# Minibinder mutations against a bacterial rubrerythrin domain

The surface that this 72-residue minibinder covers is a helical face of a bacterial rubrerythrin diiron-binding domain-containing protein, where aliphatic and aromatic side chains lie among several lysines. Every structure and every effect on binding described here is a computational prediction, not a measurement.

Target sequence: MEKTEKKLLQGLKTAMQAELAGHYFYKNAAEATSDPQGKETFRRMAQEEMGHFKYLQHQYKNLVEKGAYDLERALATNSYRHAAHPIFTREIRKRIKDSHFEISALTIGLKLELDAMRFYRARAEEAEEPEVKAFYQELAEWEEDHYRAFEKELESLKEEYFEANNFVPM

Starting binder: SIPMSALMALFFFFKSNGNVNELLDAEELGISKEDLEEAIEDFRKRLEKSKGSSEEDQEKAFDKFFDKLIMA

This is the structural model for those sequences.
């Protein structure tokens, strides 16, 4: 019982750390990019990650203080779907050679979201209570959406970026 | 992947630039500015005591900081 509770608390704490790291990464990415659609996208992702952090914090506090999850509080579902939209405006292609930050942000974001998605899938698999399994599954779906958005955009821009910055006989 | 290591790297990066207080927003986190400042100062003091210490000691300091942050 006590060892199991410590494992559950550690899982929630690890999740909160990942969400907070993601929040500040996207917040800073929004400030750093000059692409107006990228700013909007990263700000939205930062807001989503903070919402996830606060949900997990609530469950952590409830488990610490009451010895149980709050099963009456559900995590919000993802209605926007970042994977259905470009992250940057098409205009970024006109300056792709110098878009070092944007390519780095996609690459780093892809890694962060892949790790988060896998972490949440594992927590969902381990969870015994249906409501806990459900919120970890929902978190995994949120992170998969972010991952697919980064994957799609990076694959679309990567070849143009490297061509522009590698040897080009012109 | 190690989420704590990623968050630690971010905090150490912003700490080395003198901007940890600017990184964290008390209103956004839902805690008082006084509680946030106390947590950051405690973390800074723990890091100073662990200067030249192992990575494990630094992880412990961050873990205590994070506990204080999320329970505030």
């Amino acid at each position: 019982m006590e060892k199991t509770e410590k494992k559950l608390l550690q899982g929630l704490k690890t999740a909160m750390q990942a969400e907070l790291a993601g929040h500040y990464f996207y917040k800073n990415a929004a400030e750093a990019t000059s692409d107006p659609q990228g700013k909007e996208t990263f700000r939205r992702m930062a807001q989503e990650e903070m919402g996830h952090f606060k949900y997990l914090q609530h469950q952590y506090k409830n488990l610490v203080e009451k010895g149980a999850y709050d099963l009456e509080r559900a995590l919000a579902t993802n209605s926007y779907r970042h994977a259905a939209h470009p992250i940057f405006t098409r205009e970024i292609r006109k300056r792709i050679k110098d878009s070092h930050f944007e390519i780095s942000a996609l690459t780093i974001g892809l890694k962060l979201e892949l790790d988060a998605m896998r972490f949440y899938r594992a927590r969902a698999e381990e969870a015994e209570e249906p409501e806990v399994k459900a919120f970890y599954q929902e978190l995994a779906e949120w992170e998969e959406d972010h991952y697919r958005a980064f994957e799609k955009e990076l694959e679309s821009l990567k070849e143009e970026y490297f061509e522009a910055n590698n040897f080009v006989p012109m | 992947s190690i989420p704590m290591s990623a968050l630690m790297a971010l905090f150490f990066f912003f700490k080395s630039n003198g901007n940890v207080n600017e990184l964290l927003d008390a209103e956004e986190l839902g805690i008082s500015k006084e509680d946030l400042e106390e947590a950051i100062e405690d973390f800074r003091k723990r890091l100073e005591k662990s200067k030249g210490s192992s990575e494990e000691d630094q992880e412990k300091a961050f873990d205590k900081f994070f506990d204080k942050l999320i329970m505030a």

Initially, the binder's first helix lies against the target's Thr14, Gln17, Ala18 and Ala21, a loop reaches the target's Tyr24 and Lys27, and the third helix runs from the target's Lys13 to Lys61. All mutations are in the binder, and each variant is compared with the baseline, the best design up to that point.

## Ile2Asn and Lys15Gln

Our model estimates that Ile2Asn with Lys15Gln boosts binding. Neither loop position holds a steady contact before or after, so any benefit is presumably indirect. Elsewhere, binder Leu7 gains the target's Leu20, and binder Leu10 the target's Tyr24. Both mutations enter the baseline.

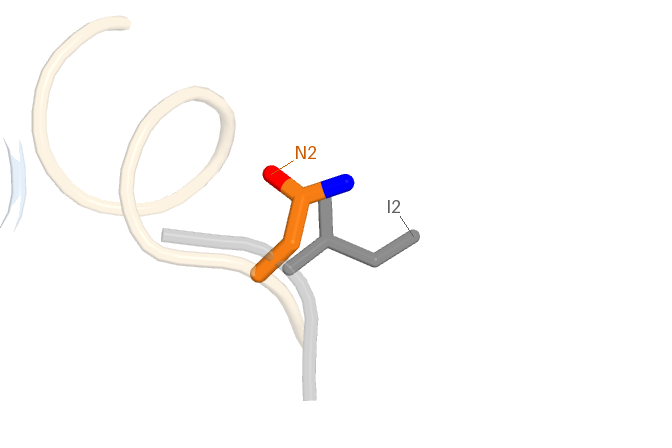
Ile2Asn, with no target residue near enough to draw; close-ups show the old side chain in gray, the new in orange and target residues in blue. Here and below, any dashes link polar atoms that lie close in one sampled model; a bond that most other predictions lack is treated as absent in the text.

## Leu7Thr and Glu28His

Leu7Thr and Glu28His, applied together, yield a much looser predicted binder. In the first helix, Leu7 rests on the target's Gln17, Leu20 and Ala21, whereas the smaller threonine only grazes Gln17. In the loop, Glu28 forms a salt bridge with the target's Lys27, a hydrogen bond to His23 and a backbone hydrogen bond to Lys54. Histidine retains only the packing against the target's Met50. Either loss could be responsible, and the pair is discarded.

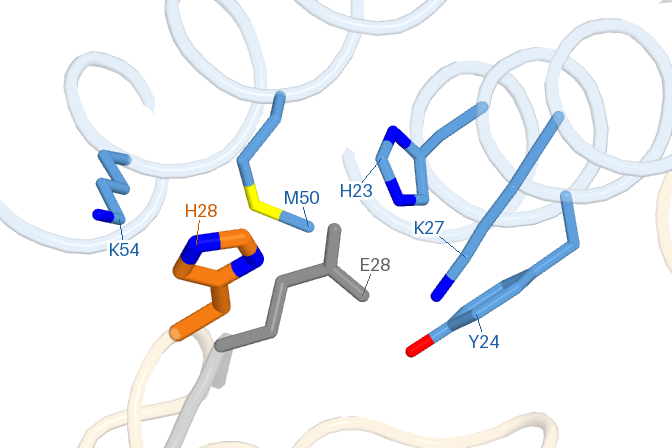
Glu28His beside target His23, Tyr24, Lys27, Met50 and Lys54.

## Ala9Leu and Leu24Ile

Judged against the baseline, the Ala9Leu/Leu24Ile variant has a firmer predicted hold. Ala9 has no steady contact, but leucine reaches from the first helix to the target's Gln17, Leu20 and Ala21. Loop position 24 keeps its contact with the target's Tyr24. The pose shifts: binder Pro3 and Met4 leave the target's Gln17, Ser5 takes it up, and Met8 gains the target's Phe25 and Leu112. New hydrophobic burial plausibly explains the gain, although neither mutation is isolated. Both are carried forward.

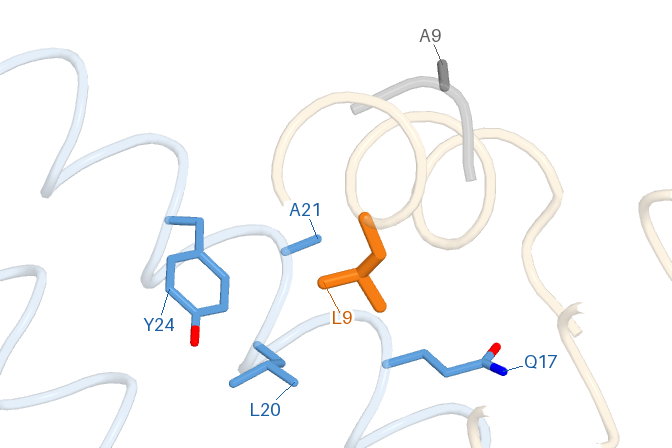
Ala9Leu with target Gln17, Leu20, Ala21 and Tyr24, the old binder overlaid on the new pose.

## Phe13Met and Leu23Phe

The model estimates that Phe13Met with Leu23Phe diminishes binding. Phe13, in the first helix, lies against the target's Leu20 and Tyr24, while methionine finds no stable partner. Loop residue Leu23 packs against the target's Lys27 and Asn28 and makes a backbone hydrogen bond to Lys27; phenylalanine merely brushes this area. Both substitutes appear to fit less well, and the baseline stands.

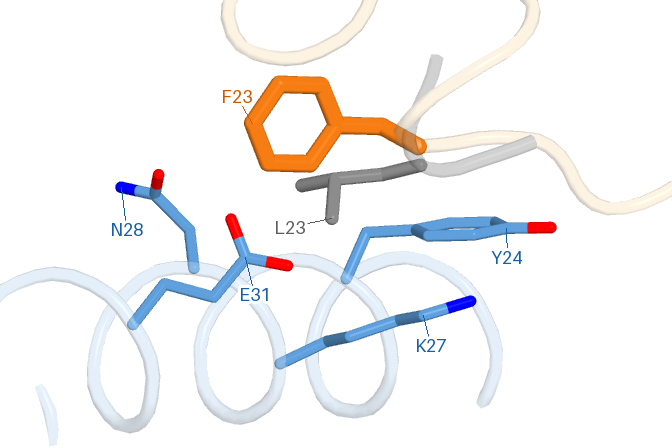
Leu23Phe near target Tyr24, Lys27, Asn28 and Glu31.

## Phe12Met

Phe12Met yields a looser binder in the prediction. The original ring, on the first helix, meets the target's Tyr24 and Phe25. Methionine keeps neither contact, and neighbouring binder Phe13 also loses its partners. A flat, rigid ring probably suits this aromatic patch better than a flexible chain, so Phe12 stays.

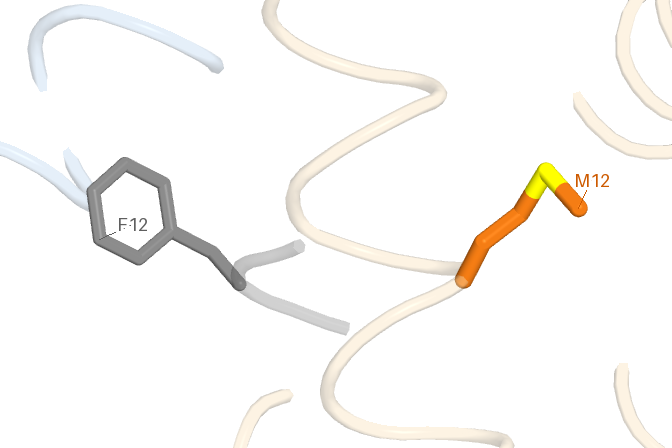
Phe12Met, the old binder overlaid on the new pose, with no target residue in drawing range.

## Met71Phe

The Met71Phe variant's modelled hold is far looser than the baseline's. At the end of the third helix, methionine touches the target's Tyr60 and Lys61, but phenylalanine touches only Tyr60. Flexibility may be what lets methionine lie along both, though the contacts hardly explain so large a penalty. The mutation is dropped.

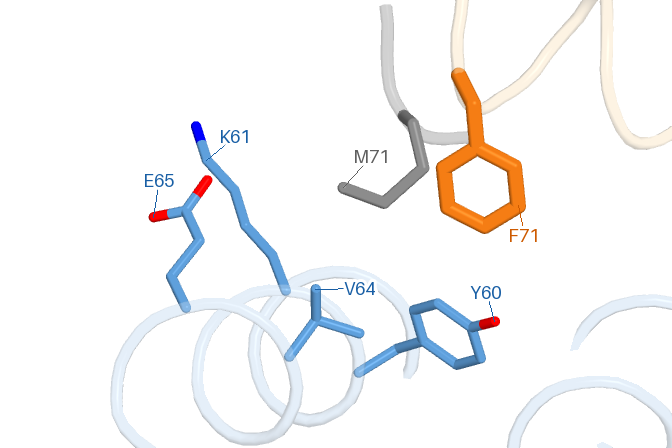
Met71Phe beside target Tyr60, Lys61, Val64 and Glu65.

## Met8Phe and Leu29Gly

Our model estimates that Met8Phe with Leu29Gly sharply diminishes binding. In the baseline, Met8 contacts the target's Ala21, Phe25 and Leu112, and loop residue Leu29 covers the target's Leu20. The variant cannot be placed reliably on the target, so its contacts are unknown. Added bulk at one site and a missing side chain at the other are both possible causes. Neither is kept.

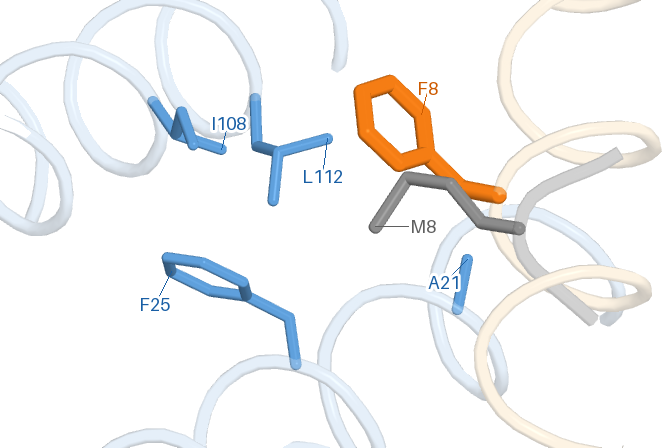
Met8Phe with target Ala21, Phe25, Ile108 and Leu112.

## Leu9Tyr and Leu69Val

Leu9Tyr and Leu69Val together yield a looser predicted binder. Tyrosine loses leucine's contacts with the target's Gln17, Leu20 and Ala21, while position 69, in the third helix, is marginal with either side chain. The pose shifts, returning binder Pro3 and Met4 to the target's Gln17 and taking Met8 off the target's Phe25 and Leu112. Tyrosine may be too large for the site, though it is not tested alone. The baseline is unchanged.

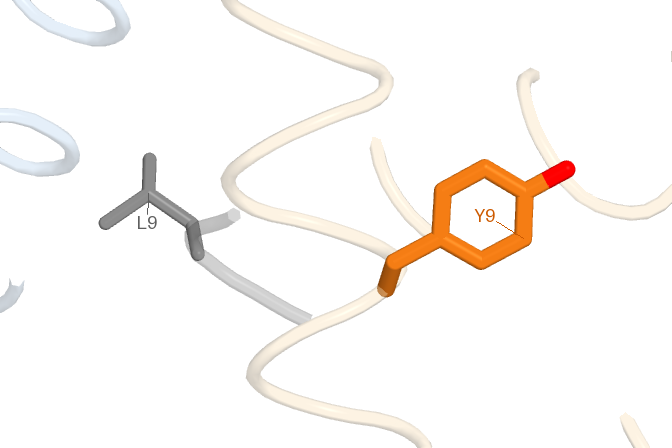
Leu9Tyr, the old binder overlaid on the new pose, with no target residue close enough to show.

## Asp63Asn

Compared with the baseline, the Asp63Asn variant has a much weaker predicted grip. The third-helix aspartate forms a salt bridge with the target's Lys13; asparagine instead hydrogen-bonds to the target's Gln17. Since the two side chains are nearly the same size, the lost charge is the likely cause. Asp63 is retained.

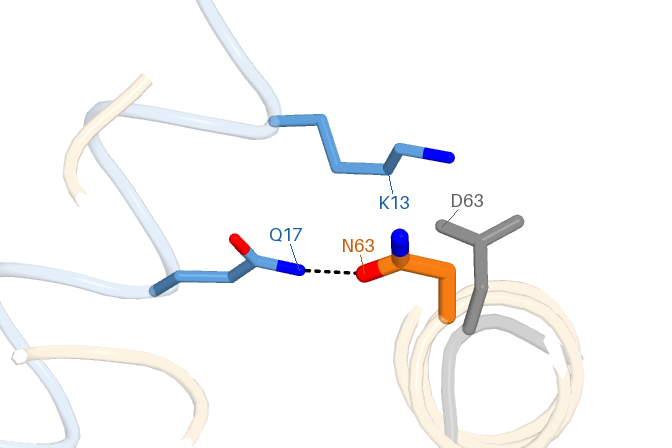
Asp63Asn with target Lys13 and Gln17.

## Ser5Trp and Ile70Leu

The model estimates that Ser5Trp with Ile70Leu greatly reduces binding. In the first helix, tryptophan trades serine's contact with the target's Gln17 for Ala18 and Ala21, and binder Leu9 loses its partners. In the third helix, Leu70 keeps the target's Met16 and Tyr60 but loses Phe53 and the backbone hydrogen bond to Gln57. Tryptophan's bulk or leucine's different branching could each disturb the fit, and both are rejected.

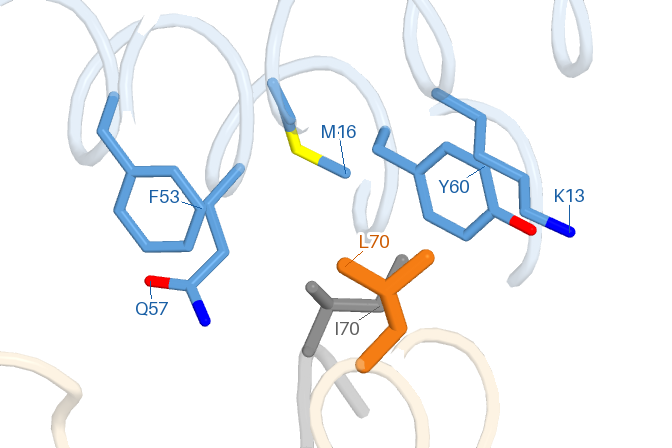
Ile70Leu among target Lys13, Met16, Phe53, Gln57 and Tyr60.

## Met8Phe

Met8Phe, applied alone, yields a looser binder in the model. The ring holds none of methionine's contacts with the target's Ala21, Phe25 and Leu112. Binder Leu7 replaces Leu9 on the target's Gln17 and Leu20, suggesting that the helix reseats because the ring fits poorly. The milder penalty here implies that Leu29Gly added to the earlier loss. Met8 stays.

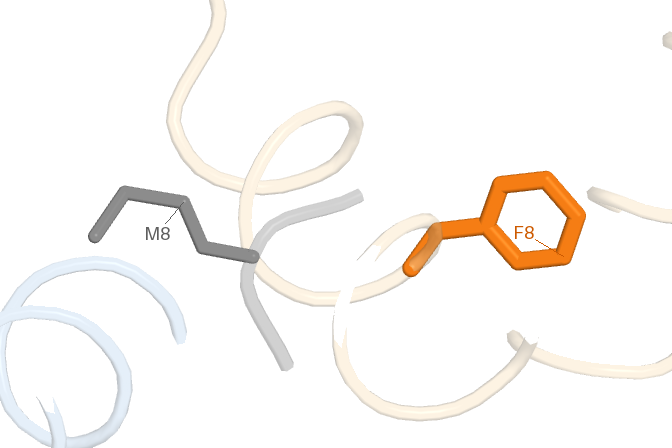
Met8Phe, the old binder overlaid on the new pose, without any target residue near enough to draw.

## Glu28Tyr

Against the baseline, the Glu28Tyr variant's computed hold is far looser. Tyrosine preserves the packing against the target's Met50 and the backbone hydrogen bond to Lys54, but loses the bonds to His23 and Lys27. Histidine lost these too, which points to the carboxylate as the important feature. Glutamate is kept.

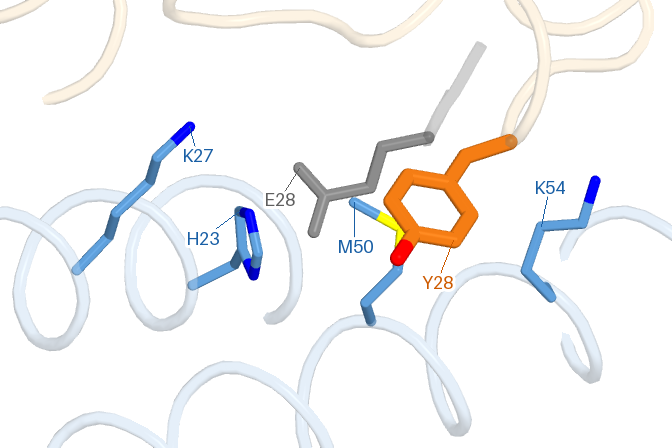
Glu28Tyr beside target His23, Lys27, Met50 and Lys54.

## Asn2Gln and Phe13Val

Our model estimates that Asn2Gln with Phe13Val diminishes binding. Position 2 gives up only glancing contact with the target's Thr14 and Gln17. Valine, like methionine before it, fails to hold the target's Leu20 and Tyr24, and binder Met8 also leaves the target's Phe25 and Leu112. The missing ring is the likelier cause, although it is not isolated. The pair is set aside.

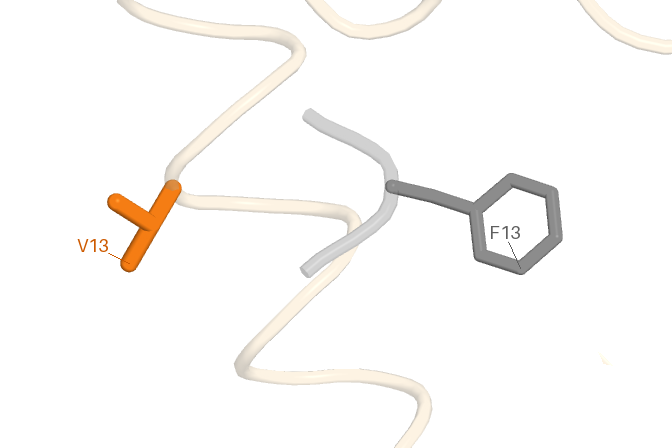
Phe13Val, the old binder overlaid on the new pose, with no target residue within drawing distance.

## Phe62Tyr and Asp67Gln

Phe62Tyr and Asp67Gln, both in the third helix, yield a much looser predicted binder. Tyrosine reaches the target's Gln17, where phenylalanine had no steady contact. Glutamine replaces the salt bridge to the target's Lys13 with hydrogen bonds to Lys13 and Tyr60. The pose shifts, and binder Ser5 and Met8 lose contacts. The result echoes Asp63Asn, suggesting that neutral hydrogen bonds substitute poorly for charge here, though tyrosine may contribute. Neither is adopted.

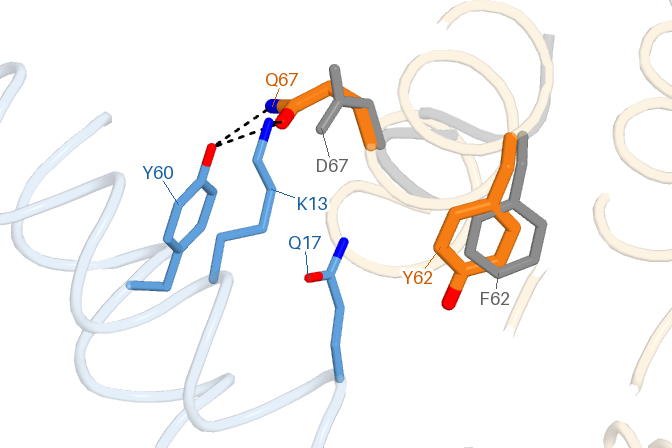
Asp67Gln and Phe62Tyr with target Lys13, Gln17 and Tyr60.

## Ala6Val

Judged against the baseline, the Ala6Val variant's predicted hold is firmer. Alanine, in the first helix, makes no steady contact, and valine only skims the target's Gln17. So light a touch does not fully explain the gain. The mutation joins the baseline.

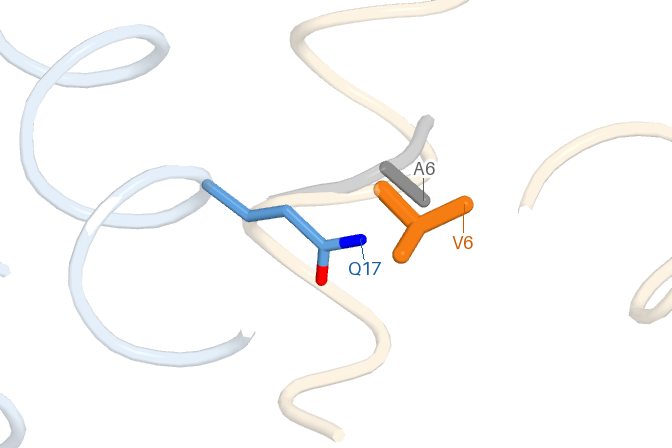
Ala6Val beside target Gln17.

## What the target wants from a binder

The best design combines Ile2Asn, Ala6Val, Ala9Leu, Lys15Gln and Leu24Ile. It is predicted to bind far better than the starting design, with a confidently modelled interface.

Final binder: SNPMSVLMLLFFFFQSNGNVNELIDAEELGISKEDLEEAIEDFRKRLEKSKGSSEEDQEKAFDKFFDKLIMA

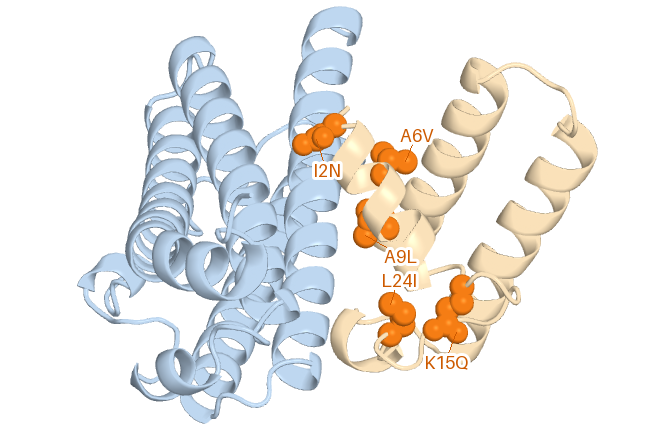
The final complex, with the target in pale blue, the binder in pale orange and side chains that differ from the start as orange spheres.

The predictions favor a closely fitted hydrophobic first helix: flexible Met8 against the target's Ala21, Phe25 and Leu112, aliphatic Leu9 over the target's Leu20 and Ala21, and the rings of Phe12 and Phe13 around the target's Tyr24. They also favor negative charge opposite the target's lysines, with binder Glu28 facing Lys27, and binder Asp63 and Asp67 facing Lys13. Binder Leu23, Ile24 and Leu29 in the loop, and Phe66, Ile70 and Met71 in the third helix, supply further packing.

The models argue against neutralizing those acids, removing the rings at binder positions 12 and 13, or placing phenylalanine at 8 or 71. On the weaker evidence of paired mutations, they also disfavor large aromatics at 5, 9 and 23, and glycine at 29.